Biochemist: The target is a flavin reductase like domain-containing protein from Sulfurovum.

Target sequence: MPYKGVLMFNVYETPEKSGHSQPRVAALLACKGNLMAASWHMPISKSPFRYAVAVREENYTHALLHAHGSFTLNFLPYEYYETVDLMGRLHGNECDKFAASKLKSQQVDISGNHLLDASDFIYECNVCDTYTNGDHTVFIADVVRIYVNAHQSKEPLLFLGRGHYAAACKEIMVEKPQ

Starting minibinder sequence: SSSSEDSEEAKEIYKEMEKIADEMNSGKYSEELWKKFLKLLLELIDISDVPTEVLKKTVALYIELYRKFIRK

Predicted complex (target, then binder):
Amino acid sequence: MPYKGVLMFNVYETPEKSGHSQPRVAALLACKGNLMAASWHMPISKSPFRYAVAVREENYTHALLHAHGSFTLNFLPYEYYETVDLMGRLHGNECDKFAASKLKSQQVDISGNHLLDASDFIYECNVCDTYTNGDHTVFIADVVRIYVNAHQSKEPLLFLGRGHYAAACKEIMVEKPQ
Amino acid sequence: SSSSEDSEEAKEIYKEMEKIADEMNSGKYSEELWKKFLKLLLELIDISDVPTEVLKKTVALYIELYRKFIRK
């Protein structure tokens, strides 16, 4: 029976297919020479600064994060939407995703993880906890370093759903009253 | 090392990972066995020329063990 008395609203019947919380900032997660398109991420602590990323159990990245324990989260500008989309479609255990991305990178000395040159900013992350409920594991990480591109910050890449992207088109700054 | 030597090394590491999986599946799970499994996984993925089929089997084995013993 549908809900009675819920005026102005319909029940959305397939919550597992919901895209209603889009847009989300799209990023590339780099770990051990693999790349994953990531839009399920958020800050979860300010002091210390911690960041969480949800990764599906079947994803090659899931195994890499558990085994290696560190990664970078690379926030690319809007013009890289095709590369980010491609990374979300390829499987890293089946191909060399770095070669397919054609992205240039530098490696961190200790972890060997990649810093993608095209990024506006990068979080260097060490996994400090995990939580799995359902089909994803939330990897909770300390953000041990933040890299900021010296040249410019471009329009951020927003994920709207598979194959659908946008940029933030208009910034509004709310001024404090005098 | 050469592509052929890398392939044999990857297969040998995979066989060690299978032995650990057999121990875990026989009721001998421990955090130390799991840590050893993950260390071998890192060693395998650090080989420059891992055969695709070995890597696929490795990931499948990881998923099986993770679901059985690690996920809450």
């Amino acid at each position: 029976m549908p809900y009675k008395g819920v005026l102005m609203f319909n029940v959305y019947e397939t919550p597992e297919k919901s895209g209603h919380s889009q847009p989300r900032v799209a990023a590339l997660l780099a770990c051990k020479g693999n790349l994953m398109a990531a839009s399920w991420h958020m800050p979860i602590s300010k002091s210390p600064f911690r960041y969480a990323v949800a990764v599906r159990e079947e994803n090659y990245t899931h195994a890499l994060l558990h085994a290696h324990g560190s990664f970078t989260l690379n926030f690319l500008p809007y013009e890289y939407y095709e590369t980010v989309d491609l990374m979300g479609r390829l499987h890293g255990n089946e191909c060399d995703k770095f070669a397919a991305s054609k992205l240039k990178s530098q490696q961190v000395d200790i972890s060997g993880n990649h810093l993608l040159d095209a990024s506006d900013f990068i979080y260097e992350c060490n996994v400090c906890d995990t939580y799995t409920n359902g089909d994803h594991t939330v990897f909770i990480a300390d953000v041990v370093r933040i890299y900021v591109n010296a040249h410019q910050s471009k329009e951020p890449l927003l994920f709207l759903g598979r194959g659908h992207y946008a940029a933030a088109c208009k910034e509004i700054m709310v001024e404090k009253p005098q | 090392s050469s592509s052929s030597e890398d392939s044999e090394e990857a297969k040998e590491i995979y066989k060690e990972m299978e032995k650990i999986a057999d121990e875990m599946n026989s009721g001998k799970y421990s955090e130390e066995l799991w840590k050893k499994f993950l260390k071998l996984l890192l060693e395998l993925i650090d080989i420059s020329d891992v055969p695709t089929e070995v890597l696929k089997k490795t990931v499948a084995l990881y998923i099986e063990l993770y679901r059985k013993f690690i996920r809450k």

Structural biologist: Every structure and every effect on binding here is computed, not measured.

Biochemist: The first trial is L42F, in the binder's second helix, where leucine touches target A67 and H68. Is the variant predicted to hold on more tightly?

Structural biologist: Seemingly not; its grip loosens, and the starting design remains our reference. The variant cannot be placed reliably on the target, so I can only suspect that the ring is too bulky.

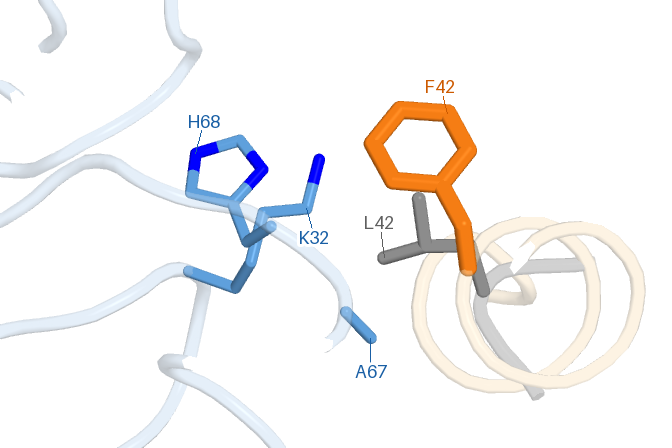
L42F near target K32, A67 and H68, with the old side chain gray, the new one orange and target residues blue. Dashes in these pictures mark polar contacts in a single prediction; the text counts only contacts that most of the models share.

Biochemist: Y66, in the binder's third helix, lies against target E57, H62 and H66 and hydrogen-bonds to T132 and T137. Would Y66F tighten or loosen the predicted grip?

Structural biologist: Neither, likely, so tyrosine stays. Phenylalanine loses the hydrogen bonds but still touches E57, H62, H66 and T132, suggesting that the hydroxyl adds little.

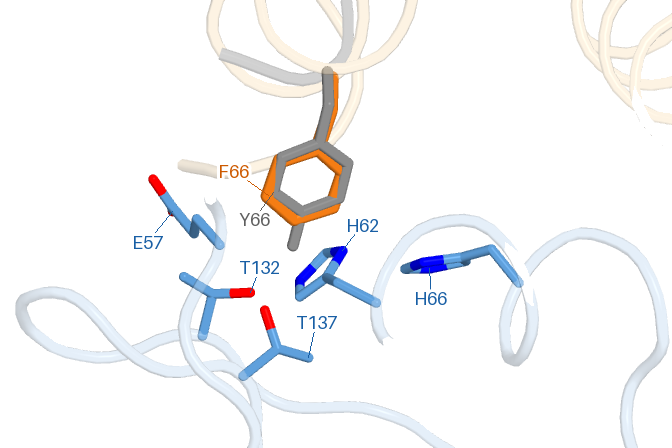
Y66F with target E57, H62, H66, T132 and T137.

Biochemist: I13, in the binder's first helix, has no steady contact with the target. If we make I13L, do we lose affinity?

Structural biologist: No, predicted affinity is kept, and the reference is unchanged. Leucine makes no lasting contact either, as suits a conservative swap away from the interface.

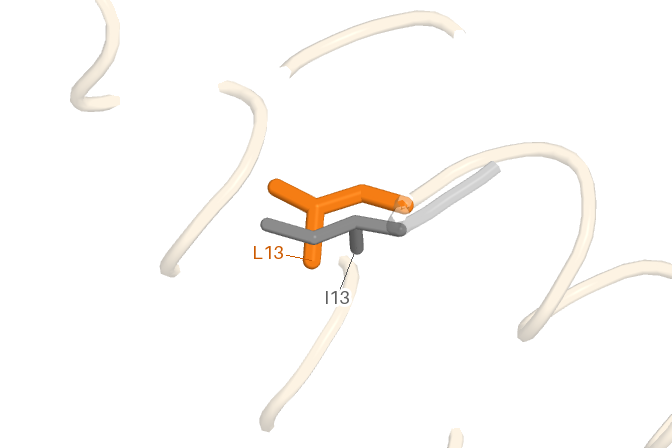
I13L, with no target residue near enough to draw.

Biochemist: Binder Y62, in the third helix, rests against target H62, A63 and H66 and hydrogen-bonds to both histidines. Does Y62R favour or disfavour binding?

Structural biologist: It strongly disfavours predicted binding and is dropped. No trustworthy bound arrangement emerges. Presumably a flexible, charged chain cannot replace a flat ring against those histidines.

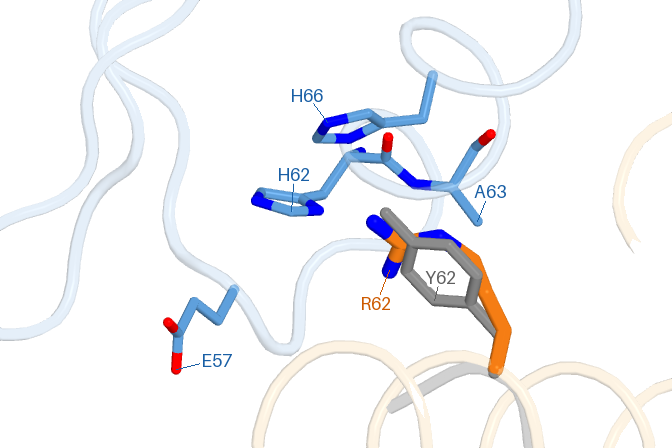
Y62R laid onto the earlier design's pose, with target E57, H62, A63 and H66.

Biochemist: Assume Y62E replaces that same histidine-contacting tyrosine. Is binding predicted to drop?

Structural biologist: Yes, steeply, so tyrosine stays. Again the placement is uncertain. Since both charges fare badly, the likely problem is losing tyrosine's shape and hydrogen bonds.

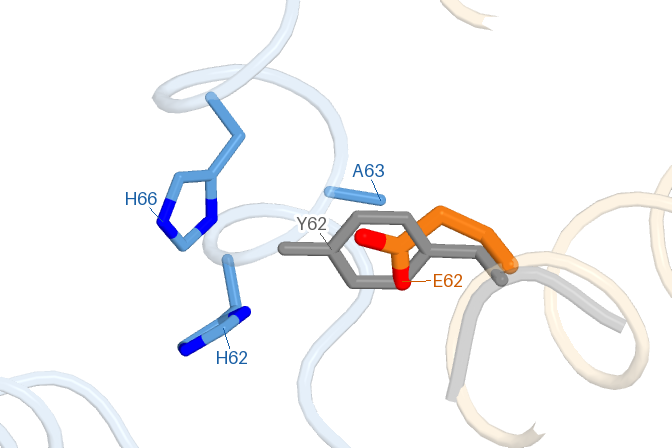
Y62E beside target H62, A63 and H66.

Biochemist: Binder L41, in the second helix, touches target A63 and A67. Does the L41F variant hold on more tightly?

Structural biologist: Seemingly yes, in the prediction, and it becomes the reference. Phenylalanine keeps both alanines and reaches target L64, which binder I45 stops touching. Small alanines plausibly leave room for a ring to cover this nonpolar patch.

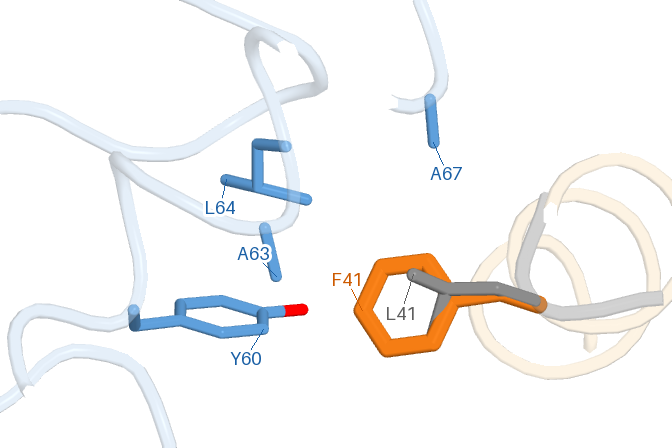
L41F with target Y60, A63, L64 and A67.

Biochemist: Binder V59, in the third helix, contacts only target Y60. Would V59H tighten or loosen the grip?

Structural biologist: Tighten it, by prediction, so V59H joins L41F in the reference. Histidine keeps the Y60 contact, lies against target N93, and hydrogen-bonds to N93 and the E58 backbone. It seems to satisfy polar loop groups that valine cannot.

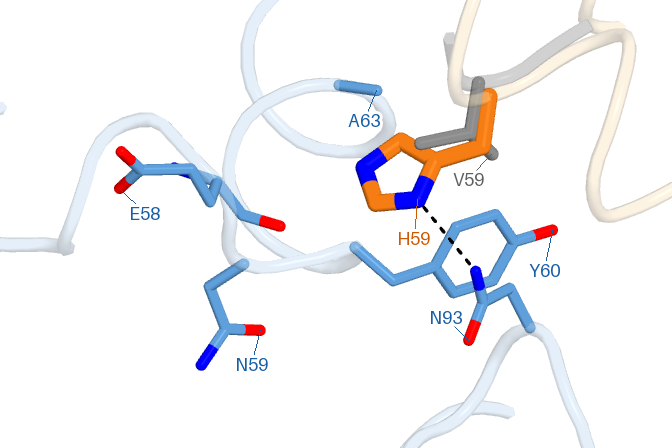
V59H among target E58, N59, Y60, A63 and N93.

Biochemist: Binder I45, in the second helix, now touches just target K32. Does I45V cost affinity?

Structural biologist: No, predicted affinity holds, and isoleucine stays. Valine touches target L64 instead, while binder F41 loses target A67. The nonpolar contacts appear to reshuffle without net gain.

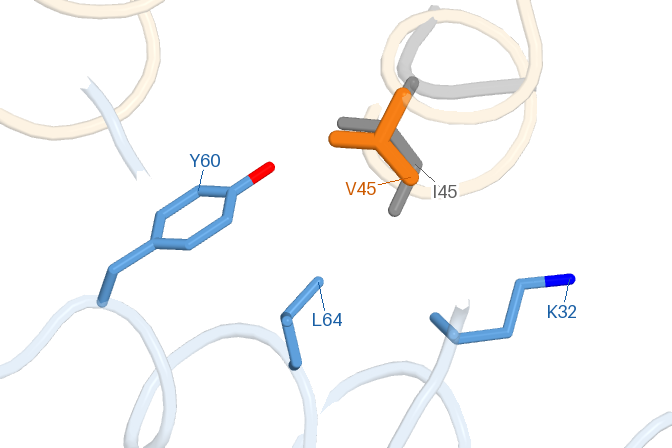
I45V near target K32, Y60 and L64.

Biochemist: Binder L42 now meets target K32, A67 and H68. Comment on whether L42Y favours or disfavours binding.

Structural biologist: It is predicted to disfavour binding heavily, so leucine stays. Tyrosine keeps those neighbours and binder I45 regains target L64, but binder L55 loses target Y60 and N93. Taken with L42F, this suggests that a ring here nudges the binder out of position.

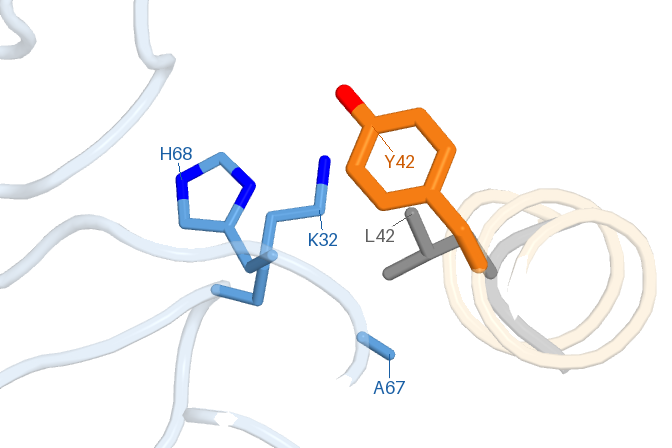
L42Y against target K32, A67 and H68.

Biochemist: R71, in the binder's tail, forms a salt bridge with target E57, touches T132 and hydrogen-bonds to the G134 backbone. With R71K, is binding predicted to drop?

Structural biologist: No, it stays level, and we keep arginine. Lysine preserves those interactions, and binder F41 picks up target Y60. Either long, positive side chain apparently serves.

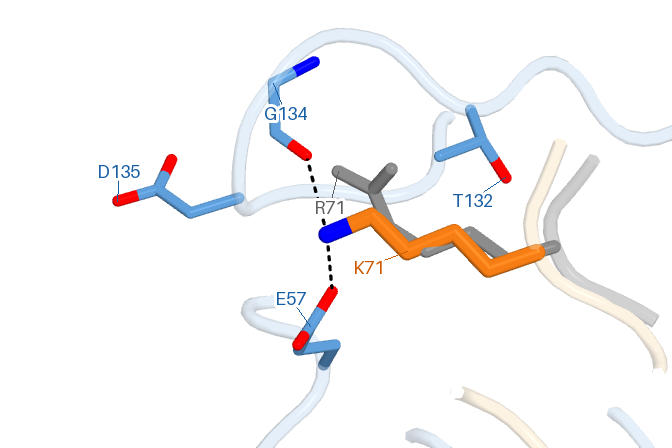
R71K with target E57, T132, G134 and D135.

Biochemist: Binder Y66 still contacts target E57, H62 and H66 and hydrogen-bonds to T132 and T137. Does Y66W hold on more tightly?

Structural biologist: Seemingly not; the predicted grip is similar, and the reference stands. Tryptophan touches H62, H66 and T132 but gives up E57 and the hydrogen bonds. A ring against the histidines may be enough.

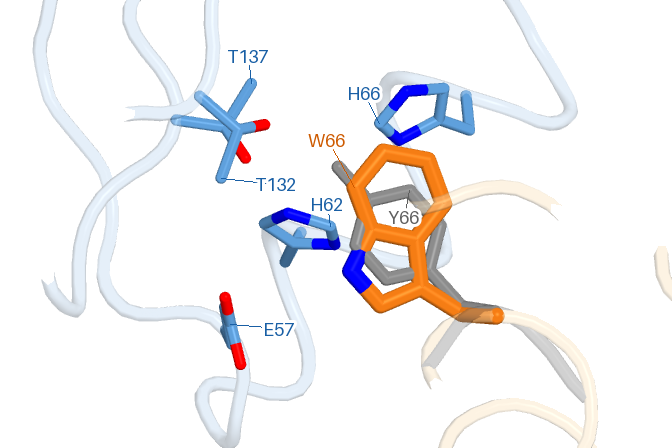
Y66W with target E57, H62, H66, T132 and T137.

Biochemist: Binder H59 touches target Y60 and N93 and hydrogen-bonds to N93 and the E58 backbone. Would H59L tighten or loosen the grip?

Structural biologist: Loosen it, according to the prediction, so histidine stays. Leucine still touches Y60 and N93 but cannot make those hydrogen bonds, and binder K56 loses its salt bridge to target E94. As with valine, the missing polar groups probably matter.

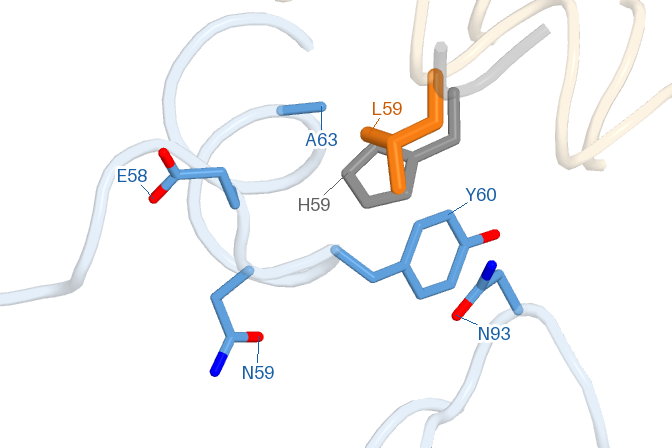
H59L among target E58, N59, Y60, A63 and N93.

Biochemist: If that histidine, bonded to target E58 and N93, is changed by H59Y, do we lose affinity?

Structural biologist: Yes, predicted affinity falls sharply, and the mutation is dropped. Tyrosine hydrogen-bonds to the target's E57 and E58 backbone and touches E58, N59, Y60 and A63, but abandons N93. Binder I63 gains target E57, while binder L55 loses target Y60. The longer side chain probably fits poorly, despite its new contacts.

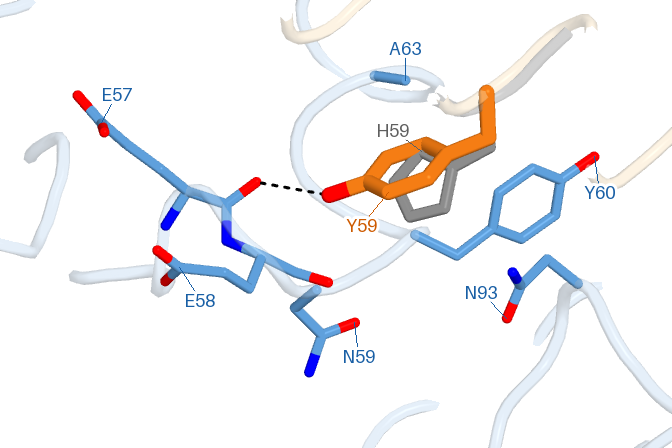
H59Y with target E57, E58, N59, Y60, A63 and N93.

Biochemist: Binder L38, in the second helix, touches target A67. Does L38Y favour or disfavour binding?

Structural biologist: It greatly disfavours predicted binding, so leucine stays. Tyrosine still touches A67, and binder W34 and F41 gain target H66 and Y60, respectively. However, binder H59 loses its hydrogen bond to the target's E58 backbone, and binder Y62 parts from target H62. The added bulk may shift the binder.

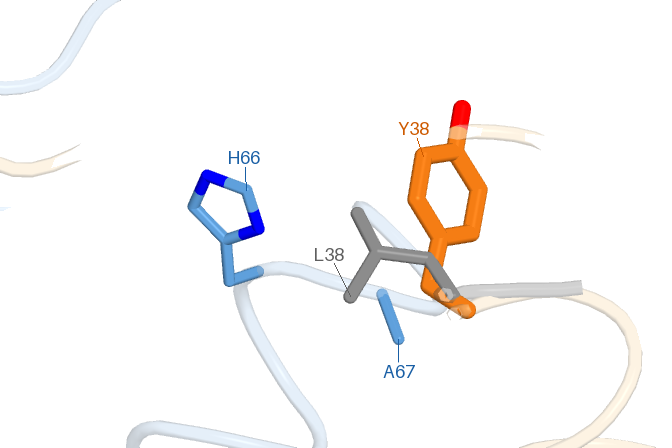
L38Y beside target H66 and A67.

Biochemist: T52, in the binder's third helix, only grazes target N93 and E94. Assuming T52K, is binding predicted to drop?

Structural biologist: No, it's predicted to stay level, and threonine remains. Lysine reaches E94 and hydrogen-bonds to its backbone, but a contact at the edge of the interface may be worth little.

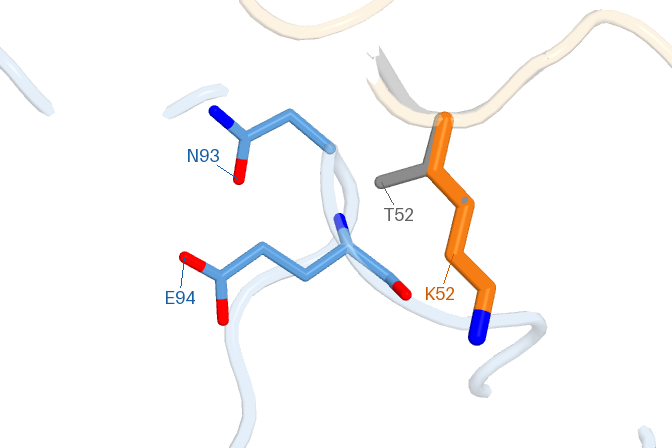
T52K near target N93 and E94.

Biochemist: Return to binder L38, against target A67. Does the L38N variant hold on more tightly?

Structural biologist: Seemingly not; its modelled grip stays similar, and the reference stands. Asparagine touches A67, as binder Y62 now does too. Binder H59 and Y62 lose the same contacts as with L38Y, so those losses alone cannot explain that result. Size seems more important here than polarity.

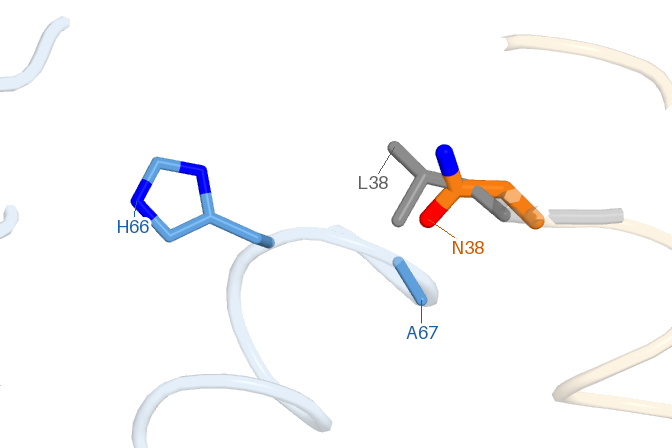
L38N beside target H66 and A67.

Biochemist: Y66F comes up again, now alongside L41F and V59H, with the binder's tyrosine still hydrogen-bonded to target T132 and T137. Tighter or looser?

Structural biologist: Likely neither, by prediction, so tyrosine stays. The ring again touches target E57, H62, H66 and T132, and the hydroxyl again looks dispensable.

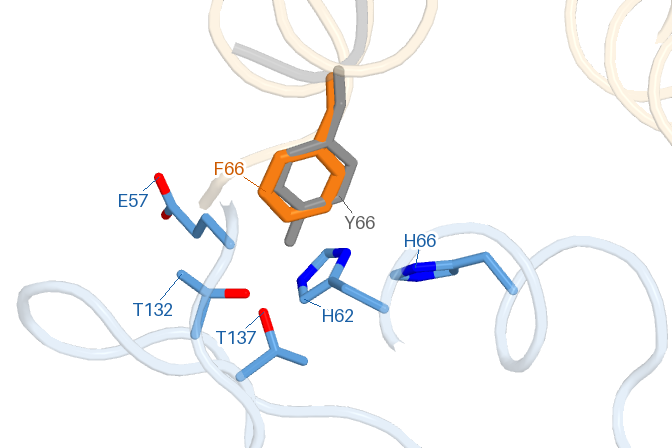
Y66F with target E57, H62, H66, T132 and T137.

Biochemist: Binder F41 covers target A63, L64 and A67. If we make F41I, do we lose affinity?

Structural biologist: No, predicted affinity is kept, though phenylalanine stays. Isoleucine touches only A67, while binder I45 takes over target L64. Binder L42, L55 and Y62 lose target K32, Y60 and H66, respectively. The contacts don't explain the level outcome, but a ring is apparently not essential at 41.

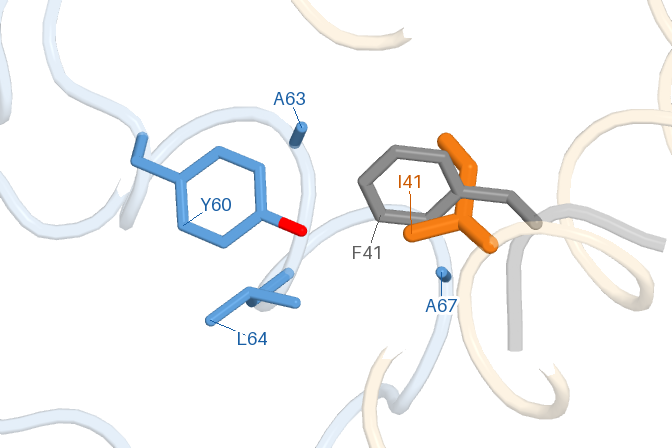
F41I with target Y60, A63, L64 and A67.

Biochemist: Which design comes out best overall?

Structural biologist: The one carrying L41F and V59H. It is predicted to bind far better than the start, and its modelled interface is a confident one.

Final sequence: SSSSEDSEEAKEIYKEMEKIADEMNSGKYSEELWKKFLKLFLELIDISDVPTEVLKKTHALYIELYRKFIRK

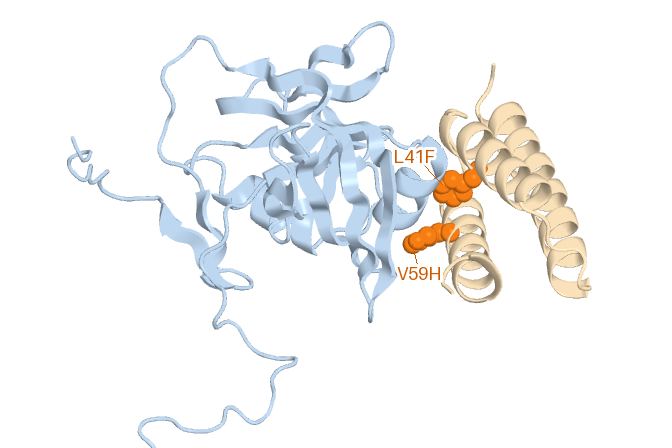
The final complex, with the target pale blue, the binder pale orange and the side chains that differ from the start as orange spheres.

Biochemist: So what does this target want from a binder?

Structural biologist: The predictions favour nonpolar side chains on the binder's second helix, covering target A63, L64 and A67. Phenylalanine does better than leucine at binder position 41, with isoleucine comparable to phenylalanine. Leucine suits 42, leucine or asparagine 38, and isoleucine or valine 45.

On the third helix, they favour histidine at 59, bridging the target's E58 backbone and N93, and tyrosine at 62, against target H62 and H66. Any of the aromatic rings tried serves at 66, as does arginine or lysine at 71, facing target E57. The modelled salt bridges from binder D46 to target K32, K56 to E94, and R67 to E57 and E58 add charge complementarity, though no trial mutates those residues.

The predictions argue against phenylalanine or tyrosine at binder position 42, tyrosine at 38 or 59, valine or leucine at 59, and arginine or glutamate at 62.